Changes to a minibinder against a bacterial carrier domain-containing protein

The target is a carrier domain-containing protein from Bacteria, possibly a single domain of it.

Target sequence: MDQLQQELLELICTTCNLPDVDLATIGPDDPLIGPDSPLGTDSLDALEIAVTIQKEYGVRMDSENTSRIVLQSVARLADYIKANR

Starting binder, 92 residues: SFMIERSLAELGSIIEVHEDILEEKKNKEGASPENVKALEKKVRRLKNLHEKYEREYFDPSVSEDDLLYRVQLTVQFAAGWSLEEALTIANN

The predicted pose of the binder on its target:
């Protein structure tokens, strides 16, 4: 887990109001969204994360479909941010 | 700007659709309390985002182009969310 991935997990938990999540239990390839995610987030959480990423990193996801792909894991999200900032 | 105002109005219209769906579910006998609660939460969160964007429109520190991006992305999710929910109910 690199520093950006750690920052993103913290930001996601703040954004989604998940104060009790132990970030050490979240793997870089674990799903961020959906019923199989250890975070238990939904599609509206995905939207709020995408909005927050633009505000905090200045990085846009061009569509709902792009957002769903990028938010598959914190590793995917971090790679996307690194490539687009 | 005209584009932001139009996009905010579009988002408002989509939220009204979700509010109508929620009201129908609340009045329907046998509706799952968990499903109603989940929809209430989604509608409330979407309304909160809409109100936030409306405040940001008058905030000179907020870039209009960045705000337009966020409003339009929200419209896409909100519109898609209604379709996904309908398909999920039909398939379950």
């Amino acid at each position: 887990m690199d520093q950006l991935q750690q920052e993103l997990l913290e930001l996601i938990c703040t954004t989604c109001n998940l104060p009790d999540v132990d970030l050490a239990t979240i793997g870089p390839d674990d799903p961020l969204i959906g019923p199989d995610s250890p975070l238990g987030t939904d599609s509206l959480d995905a939207l709020e994360i995408a909005v927050t990423i633009q505000k905090e990193y200045g990085v846009r996801m061009d569509s709902e479909n792009t957002s769903r792909i990028v938010l598959q894991s914190v590793a995917r999200l971090a790679d996307y941010i690194k490539a687009n900032r | 700007s005209f584009m932001i105002e139009r996009s905010l109005a579009e988002l408002g219209s989509i939220i009204e659709v979700h509010e109508d769906i929620l009201e129908e579910k609340k009045n329907k006998e046998g509706a799952s309390p968990e499903n109603v609660k989940a929809l209430e939460k989604k509608v409330r969160r979407l309304k909160n985002l809409h109100e936030k964007y409306e405040r940001e429109y008058f905030d000179p520190s907020v870039s209009e182009d960045d705000l337009l991006y966020r409003v339009q992305l929200t419209v896409q999710f909100a519109a898609g969310w209604s379709l996904e929910e309908a398909l999920t109910i039909a398939n379950n």

Nothing here has been assayed: every structure and every effect on binding is a model's prediction.

1. Consider p.Asp65Leu with p.Arg70Gly, both in the binder's third helix, where Asp65 forms a salt bridge with target Arg60 and Arg70 rests on target Val51. Relative to the starting design, the current lead, predicted affinity is lowered. Both new residues only graze their partners, and binder Asp66, Leu73 and Gln76 each lose a contact too. The missing charge or a helix-loosening glycine could be responsible, and neither change is kept.

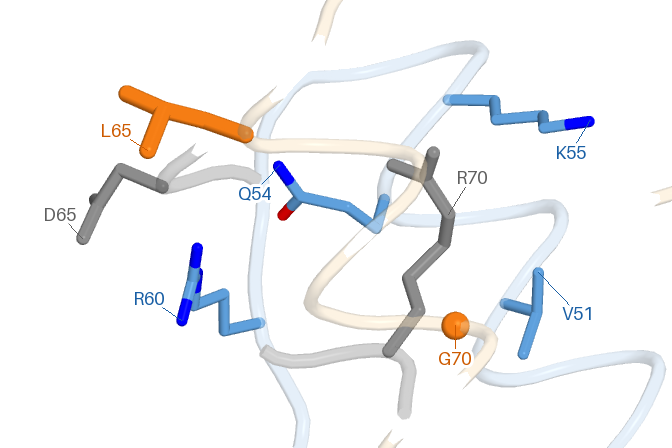
p.Arg70Gly and p.Asp65Leu, with old side chains in gray, new ones in orange, and target Val51, Gln54, Lys55 and Arg60 in blue. The close-ups each come from a single predicted structure, whose polar contacts are dashed; some don't hold up in repeat predictions, and the text doesn't count them.

2. Next come p.Lys42Met and p.Glu64Pro. Binder Lys42, in the second helix, lies against target Leu44, while binder Glu64 has no stable partner. The pair is expected to leave affinity intact. Met42 just brushes Leu44, Pro64 makes no lasting contact, and binder Asp65 gains a backbone hydrogen bond to target Arg60. Neither original charge seems essential, and the current lead stays.

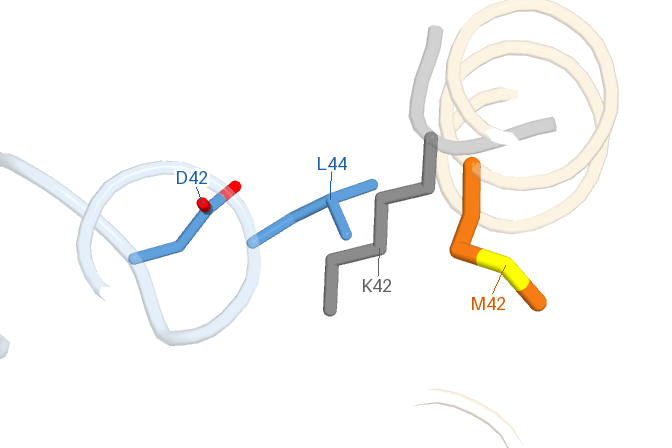
p.Lys42Met beside target Asp42 and Leu44.

3. This design combines p.Lys52Gln and p.Phe77Leu. Binder Lys52 has no steady contact, whereas Phe77 nestles among target Ala46, Leu47, Glu64 and Ser67. The variant is predicted to bind less tightly than the current lead. The binder shifts, Leu77 retains only Leu47 of those four, and Gln52 skims target Lys55. Leucine probably fills the ring's space poorly, though this design cannot separate the two changes.

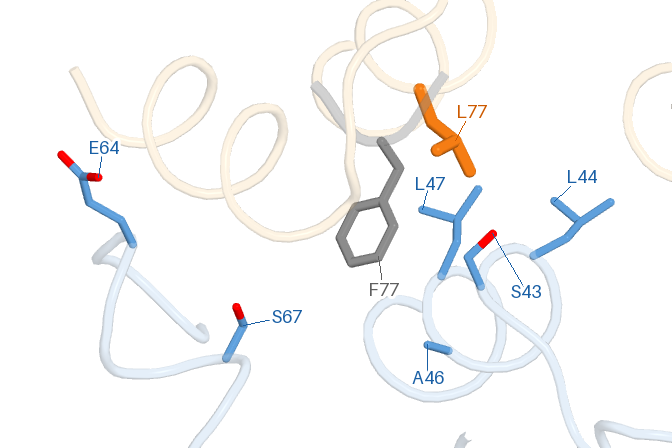
p.Phe77Leu among target Ser43, Leu44, Ala46, Leu47, Glu64 and Ser67.

4. With p.Phe77Ser, a small hydroxyl side chain replaces the ring that touches those same four target residues. For this binder, the change is predicted to hinder binding severely. No reliable bound arrangement emerges, so there are no new contacts to read. Serine presumably leaves the nonpolar surface of target Ala46 and Leu47 uncovered.

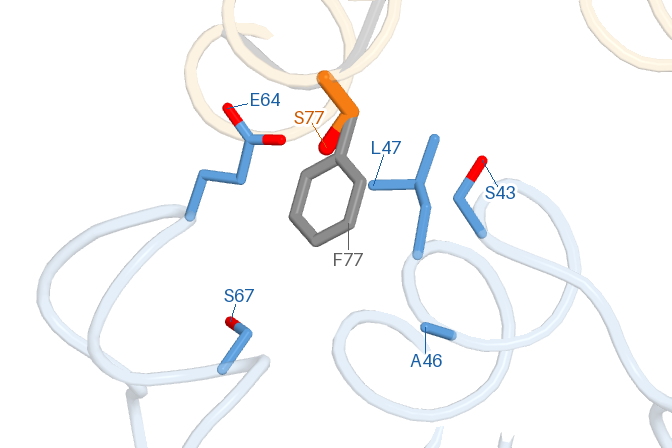
p.Phe77Ser laid onto the earlier pose, with target Ala46, Leu47, Glu64 and Ser67.

5. Now p.Phe77Leu comes by itself, again replacing the ring seated by target Ala46 and Leu47. In the prediction, it appears to compromise binding badly, and the binder cannot be placed with confidence. Hydrophobicity alone seems insufficient here, and the size and flat face of phenylalanine probably matter. The contacts do not explain why leucine costs less alongside p.Lys52Gln.

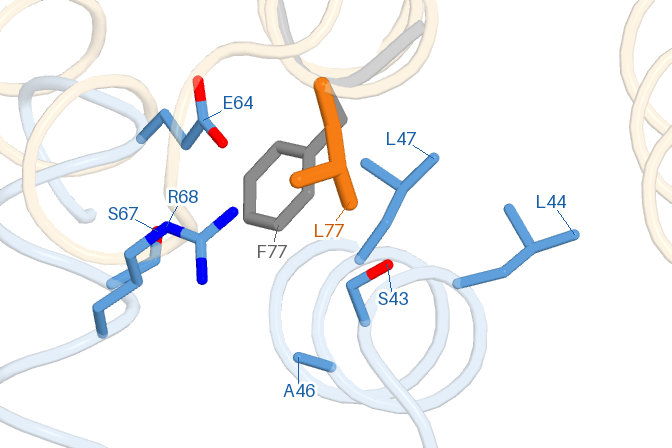
p.Phe77Leu superposed on the earlier pose, with target Ala46, Leu47, Glu64, Ser67 and Arg68.

6. The change p.Gln76Tyr replaces a glutamine that touches target Ser63 and hydrogen bonds to the backbone of target Glu64. Once it is introduced, the modelled binder is neither appreciably tighter nor weaker. Tyr76 finds no stable partner, the pose moves, and both salt bridges to target Arg60 go. New contacts may compensate: binder Tyr69 hydrogen bonds to target Gln54, and binder Phe77 reaches target Ser43 and Leu44. The change is not carried forward.

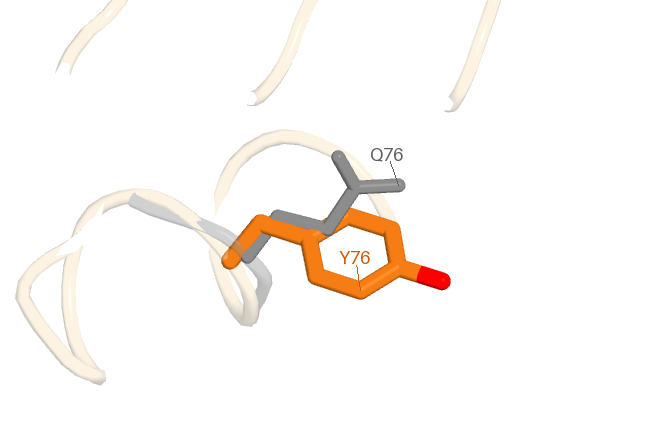
p.Gln76Tyr, with the old binder laid onto the new pose and no target residue near enough to draw.

7. Consider p.Asp65Glu with p.Arg70Ser, at the binder positions that pair with target Arg60 and cover target Val51. Against the current lead, computed affinity falls. Glu65 keeps the salt bridge and Ser70 still meets Val51, but binder Leu73, Gln76 and Phe77 lose contacts with target Ser63, Glu64 and Ala46, respectively. Either change may disturb how the rest of the helix sits, even with its own contact preserved.

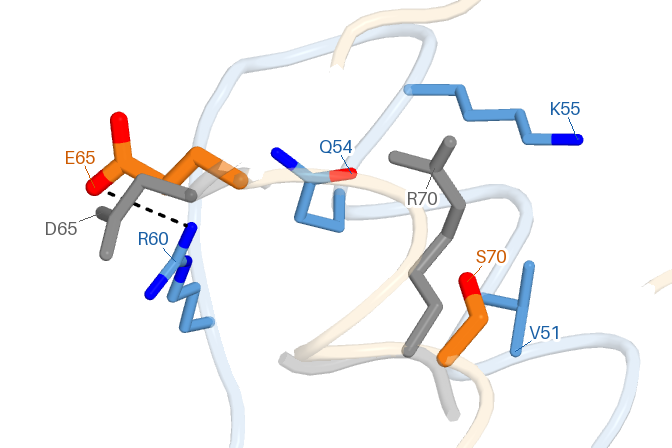
p.Arg70Ser and p.Asp65Glu with target Val51, Gln54, Lys55 and Arg60.

8. In p.Tyr69Phe, only a hydroxyl is removed. Binder Tyr69 lies against target Gln54 and Arg60 and hydrogen bonds to the backbone of target Met61. The change is expected to lower affinity. Phe69 preserves the packing but cannot make that bond, and binder Asp66 loses its links to Gln54 and Arg60. The hydroxyl probably anchors the ring and helps organize the polar contacts around it.

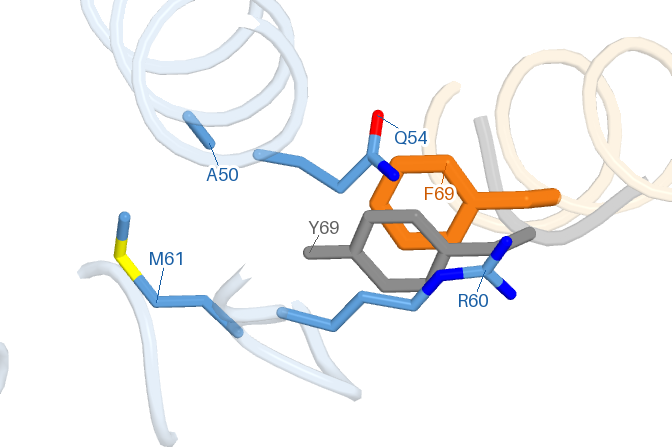
p.Tyr69Phe with target Ala50, Gln54, Arg60 and Met61.

9. Here p.Tyr69Asp accompanies p.Arg70Ile, replacing the tyrosine that meets target Gln54, Arg60 and Met61 and the arginine over target Val51. This variant is predicted to bind far less tightly than the current lead, and it yields no trustworthy complex. Aspartate has neither the ring nor the reach of tyrosine, a plausible cause, although the branched isoleucine may contribute.

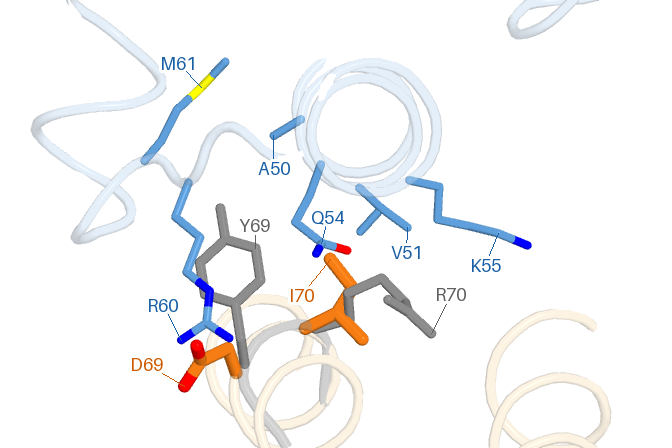
p.Tyr69Asp and p.Arg70Ile laid onto the earlier pose, with target Val51, Gln54, Arg60 and Met61.

10. With p.Tyr69Gln, a flexible amide replaces the ring that runs past target Gln54 and Arg60 to the Met61 backbone. For this binder, that greatly hinders predicted binding. Gln69 hydrogen bonds to Gln54, but the packing and the backbone bond vanish, as do the salt bridges from binder Asp65 and Asp66 to Arg60. Since phenylalanine alone costs less, the ring seems to matter in its own right.

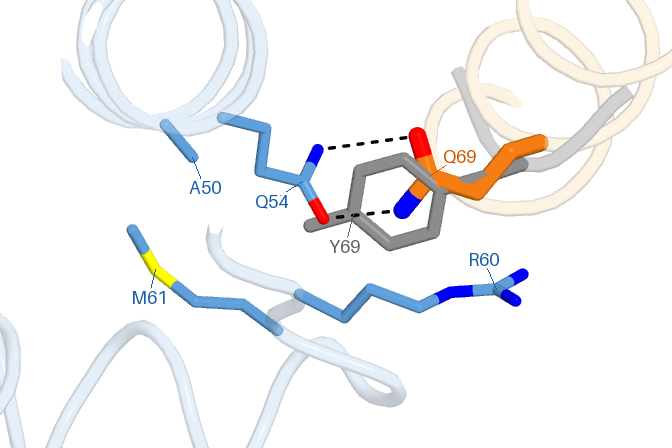
p.Tyr69Gln beside target Ala50, Gln54, Arg60 and Met61.

11. The changes p.Asp65Pro and p.Tyr69Val replace two binder partners of target Arg60, one a salt bridge and the other a packed ring. By the computation, they appear to compromise binding heavily, leaving the docking uncertain. Valine is probably too short to stand in for tyrosine, and proline gives up the charge while constraining the backbone. Their shares of the loss cannot be separated.

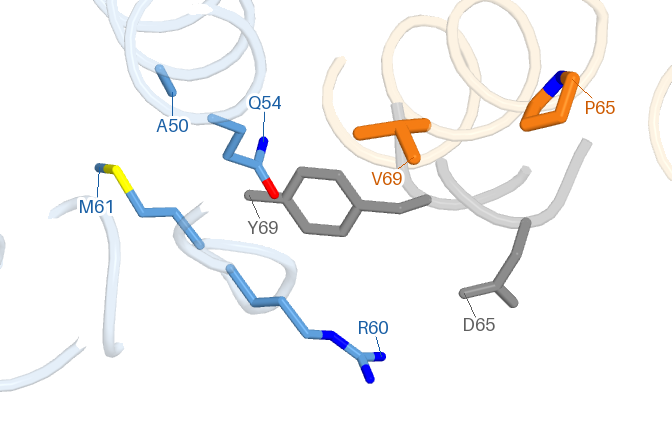
p.Tyr69Val and p.Asp65Pro with target Ala50, Gln54, Arg60 and Met61.

12. This design joins p.Lys52Tyr, at a binder position without a steady contact, to p.Tyr69Phe, which removes the hydroxyl bonded to target Met61. Once both are introduced, the binder is predicted to become much weaker, with no dependable pose. The loss exceeds that from p.Tyr69Phe alone, suggesting that Tyr52 adds a cost in this setting, though no contacts show how.

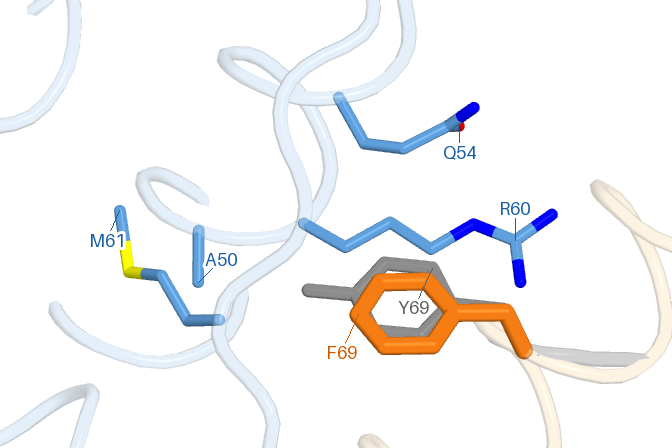
p.Tyr69Phe superposed on the earlier pose, with target Ala50, Gln54, Arg60 and Met61.

13. Consider p.Tyr69Asn with p.Glu84Gln. Binder Tyr69 engages target Gln54, Arg60 and Met61, and binder Glu84 forms a salt bridge with target Arg68. Relative to the current lead, predicted affinity drops sharply. Asn69 makes only a hydrogen bond to Gln54, Gln84 has no lasting partner, and both bridges to Arg60 disappear. This resembles p.Tyr69Gln, so losing the tyrosine could suffice, and the value of the Arg68 bridge remains open.

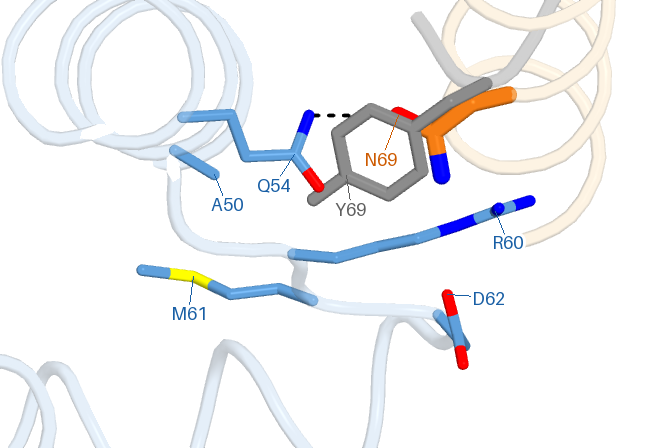
p.Tyr69Asn with target Ala50, Gln54, Arg60, Met61 and Asp62.

14. In the binder's second helix, p.Leu46Thr replaces a leucine that only grazes target Leu44. The change is expected to lower affinity greatly, and the model settles on no convincing complex. So light a contact hardly explains this. Leu46 may support the packing of the binder's own helices, a job for which the smaller, more polar threonine is poorly suited.

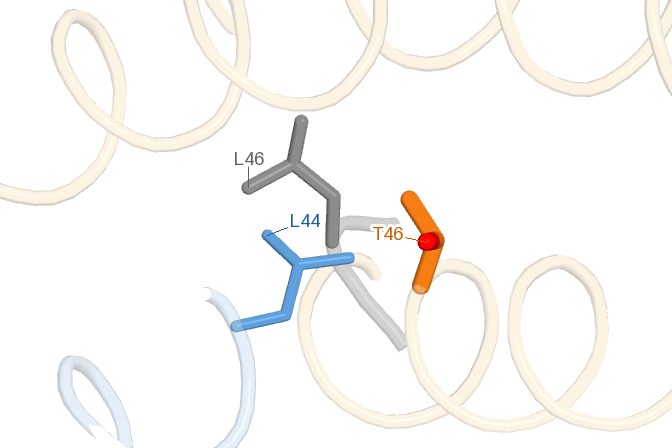
p.Leu46Thr next to target Leu44.

15. The change p.Ser7Lys falls in the binder's first helix, where the serine has no regular contact with the target. Taken alone, this variant may well bind as tightly as the current lead, according to the prediction. Lys7 makes no stable contact either, which probably explains why its length and charge are tolerated. It is not retained.

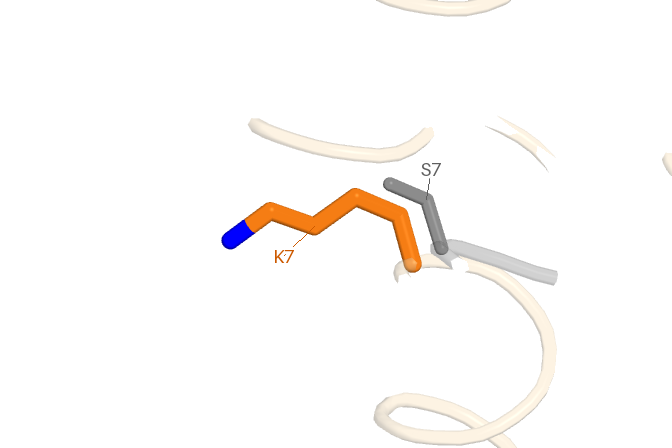
p.Ser7Lys, with no target residue close enough to draw.

16. With p.Leu46Lys, a charged side chain replaces the binder leucine at the fringe of target Leu44. For this binder, the change strongly hinders modelled binding, and no pose can be trusted. Lysine is long and generally comfortable in helices, so this result and the threonine one together suggest that position 46 needs nonpolar character.

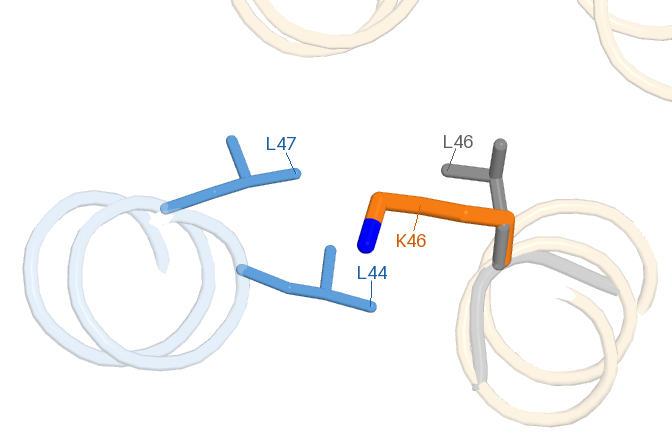
p.Leu46Lys laid onto the earlier pose, with target Leu44 and Leu47.

17. Next, p.Arg70Phe puts a ring where the binder's arginine leans on target Val51. In the prediction, it appears to be neutral. Phe70 covers Val51 and extends to target Gln54 and Lys55, without displacing the current lead. The positive charge seems dispensable, perhaps because the arginine contributes mainly its hydrocarbon stem, which a ring can replace.

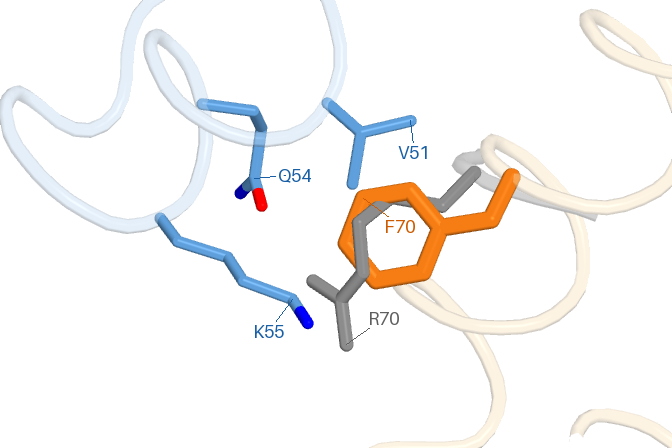
p.Arg70Phe with target Val51, Gln54 and Lys55.

18. Further along the third helix, p.Ser82Ile replaces a binder serine with no steady target contact. Once it is introduced, the binder is predicted to become tighter, and this design becomes the current lead. Ile82 has no stable contact here either, so the contacts do not explain the gain. A larger nonpolar side chain might firm up this part of the binder, but that is conjecture.

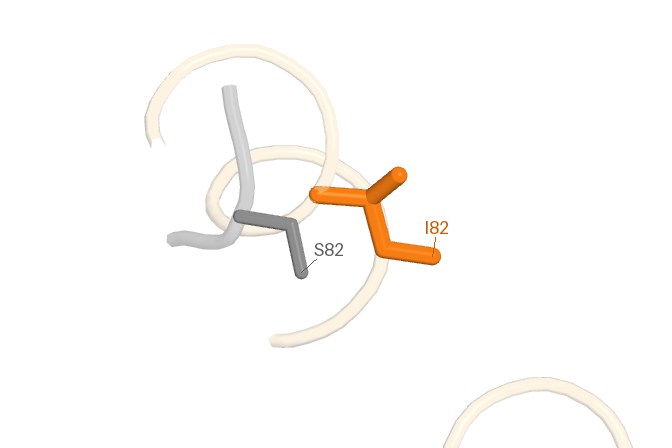
p.Ser82Ile, with no target residue within drawing distance.

19. On the design carrying Ile82, consider p.Lys42Met with p.Gln76Glu. Binder Lys42 rests on target Leu44, and binder Gln76 hydrogen bonds to the backbone of target Glu64. Relative to the current lead, predicted affinity is greatly raised, and both changes are kept. Met42 and Glu76 preserve those contacts, and the main difference lies at binder Trp81. It gives up a hydrogen bond to target Ser43 and contact with Leu44, settles against target Ile33 and Ala46, and gains a backbone hydrogen bond to target Glu64. Binder Tyr69 also loses its packing against target Met61. The reseated tryptophan may account for the gain. Although p.Lys42Met was part of a neutral pair in design 2, neither change is tested alone, so neither can take the credit.

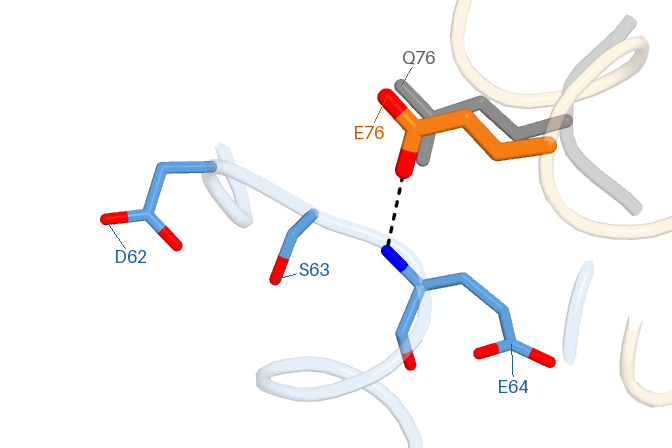
p.Gln76Glu with target Asp62, Ser63 and Glu64.

The best design overall is design 19, carrying p.Lys42Met, p.Gln76Glu and p.Ser82Ile. It is predicted to bind far better than the starting binder, and its interface is modelled with confidence.

Final sequence: SFMIERSLAELGSIIEVHEDILEEKKNKEGASPENVKALEKMVRRLKNLHEKYEREYFDPSVSEDDLLYRVQLTVEFAAGWILEEALTIANN

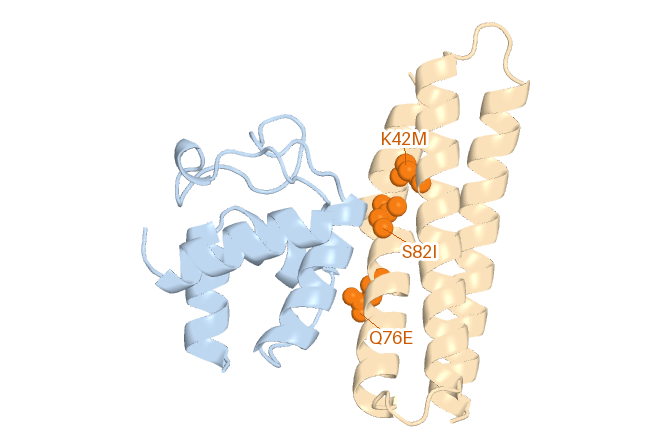
The whole final complex, with the target in pale blue, the binder in pale orange, and the side chains that differ from the start as orange spheres.

For this target, the predictions favor a binder whose third helix presents two aromatic anchors. Position 77 prefers phenylalanine, seated among target Ala46, Leu47, Glu64 and Ser67, with binder Leu73 and Thr74 helping to cover Leu47. Position 69 prefers tyrosine, its ring against target Gln54 and Arg60 and its hydroxyl on the Met61 backbone. In the best design, binder Trp81 extends the nonpolar contact to target Ile33 and Ala46, while binder Met42, Leu46 and Ile82 gather around target Leu44. Isoleucine is favored over serine at 82, and Met42 with Glu76 is favored as a pair.

Complementary charges border this core: binder Arg45 meets target Asp42, Asp45 and Glu48, binder Asp65 and Asp66 meet target Arg60, and binder Glu84 meets target Arg68. None is changed in isolation, so their individual worth is uncertain. Binder position 70 accepts either arginine or phenylalanine over target Val51, and position 7 tolerates lysine. The predictions argue against smaller side chains at binder positions 69 and 77, removal of the Tyr69 hydroxyl, polar or charged residues at 46, and shortening residue 70 while also altering Asp65.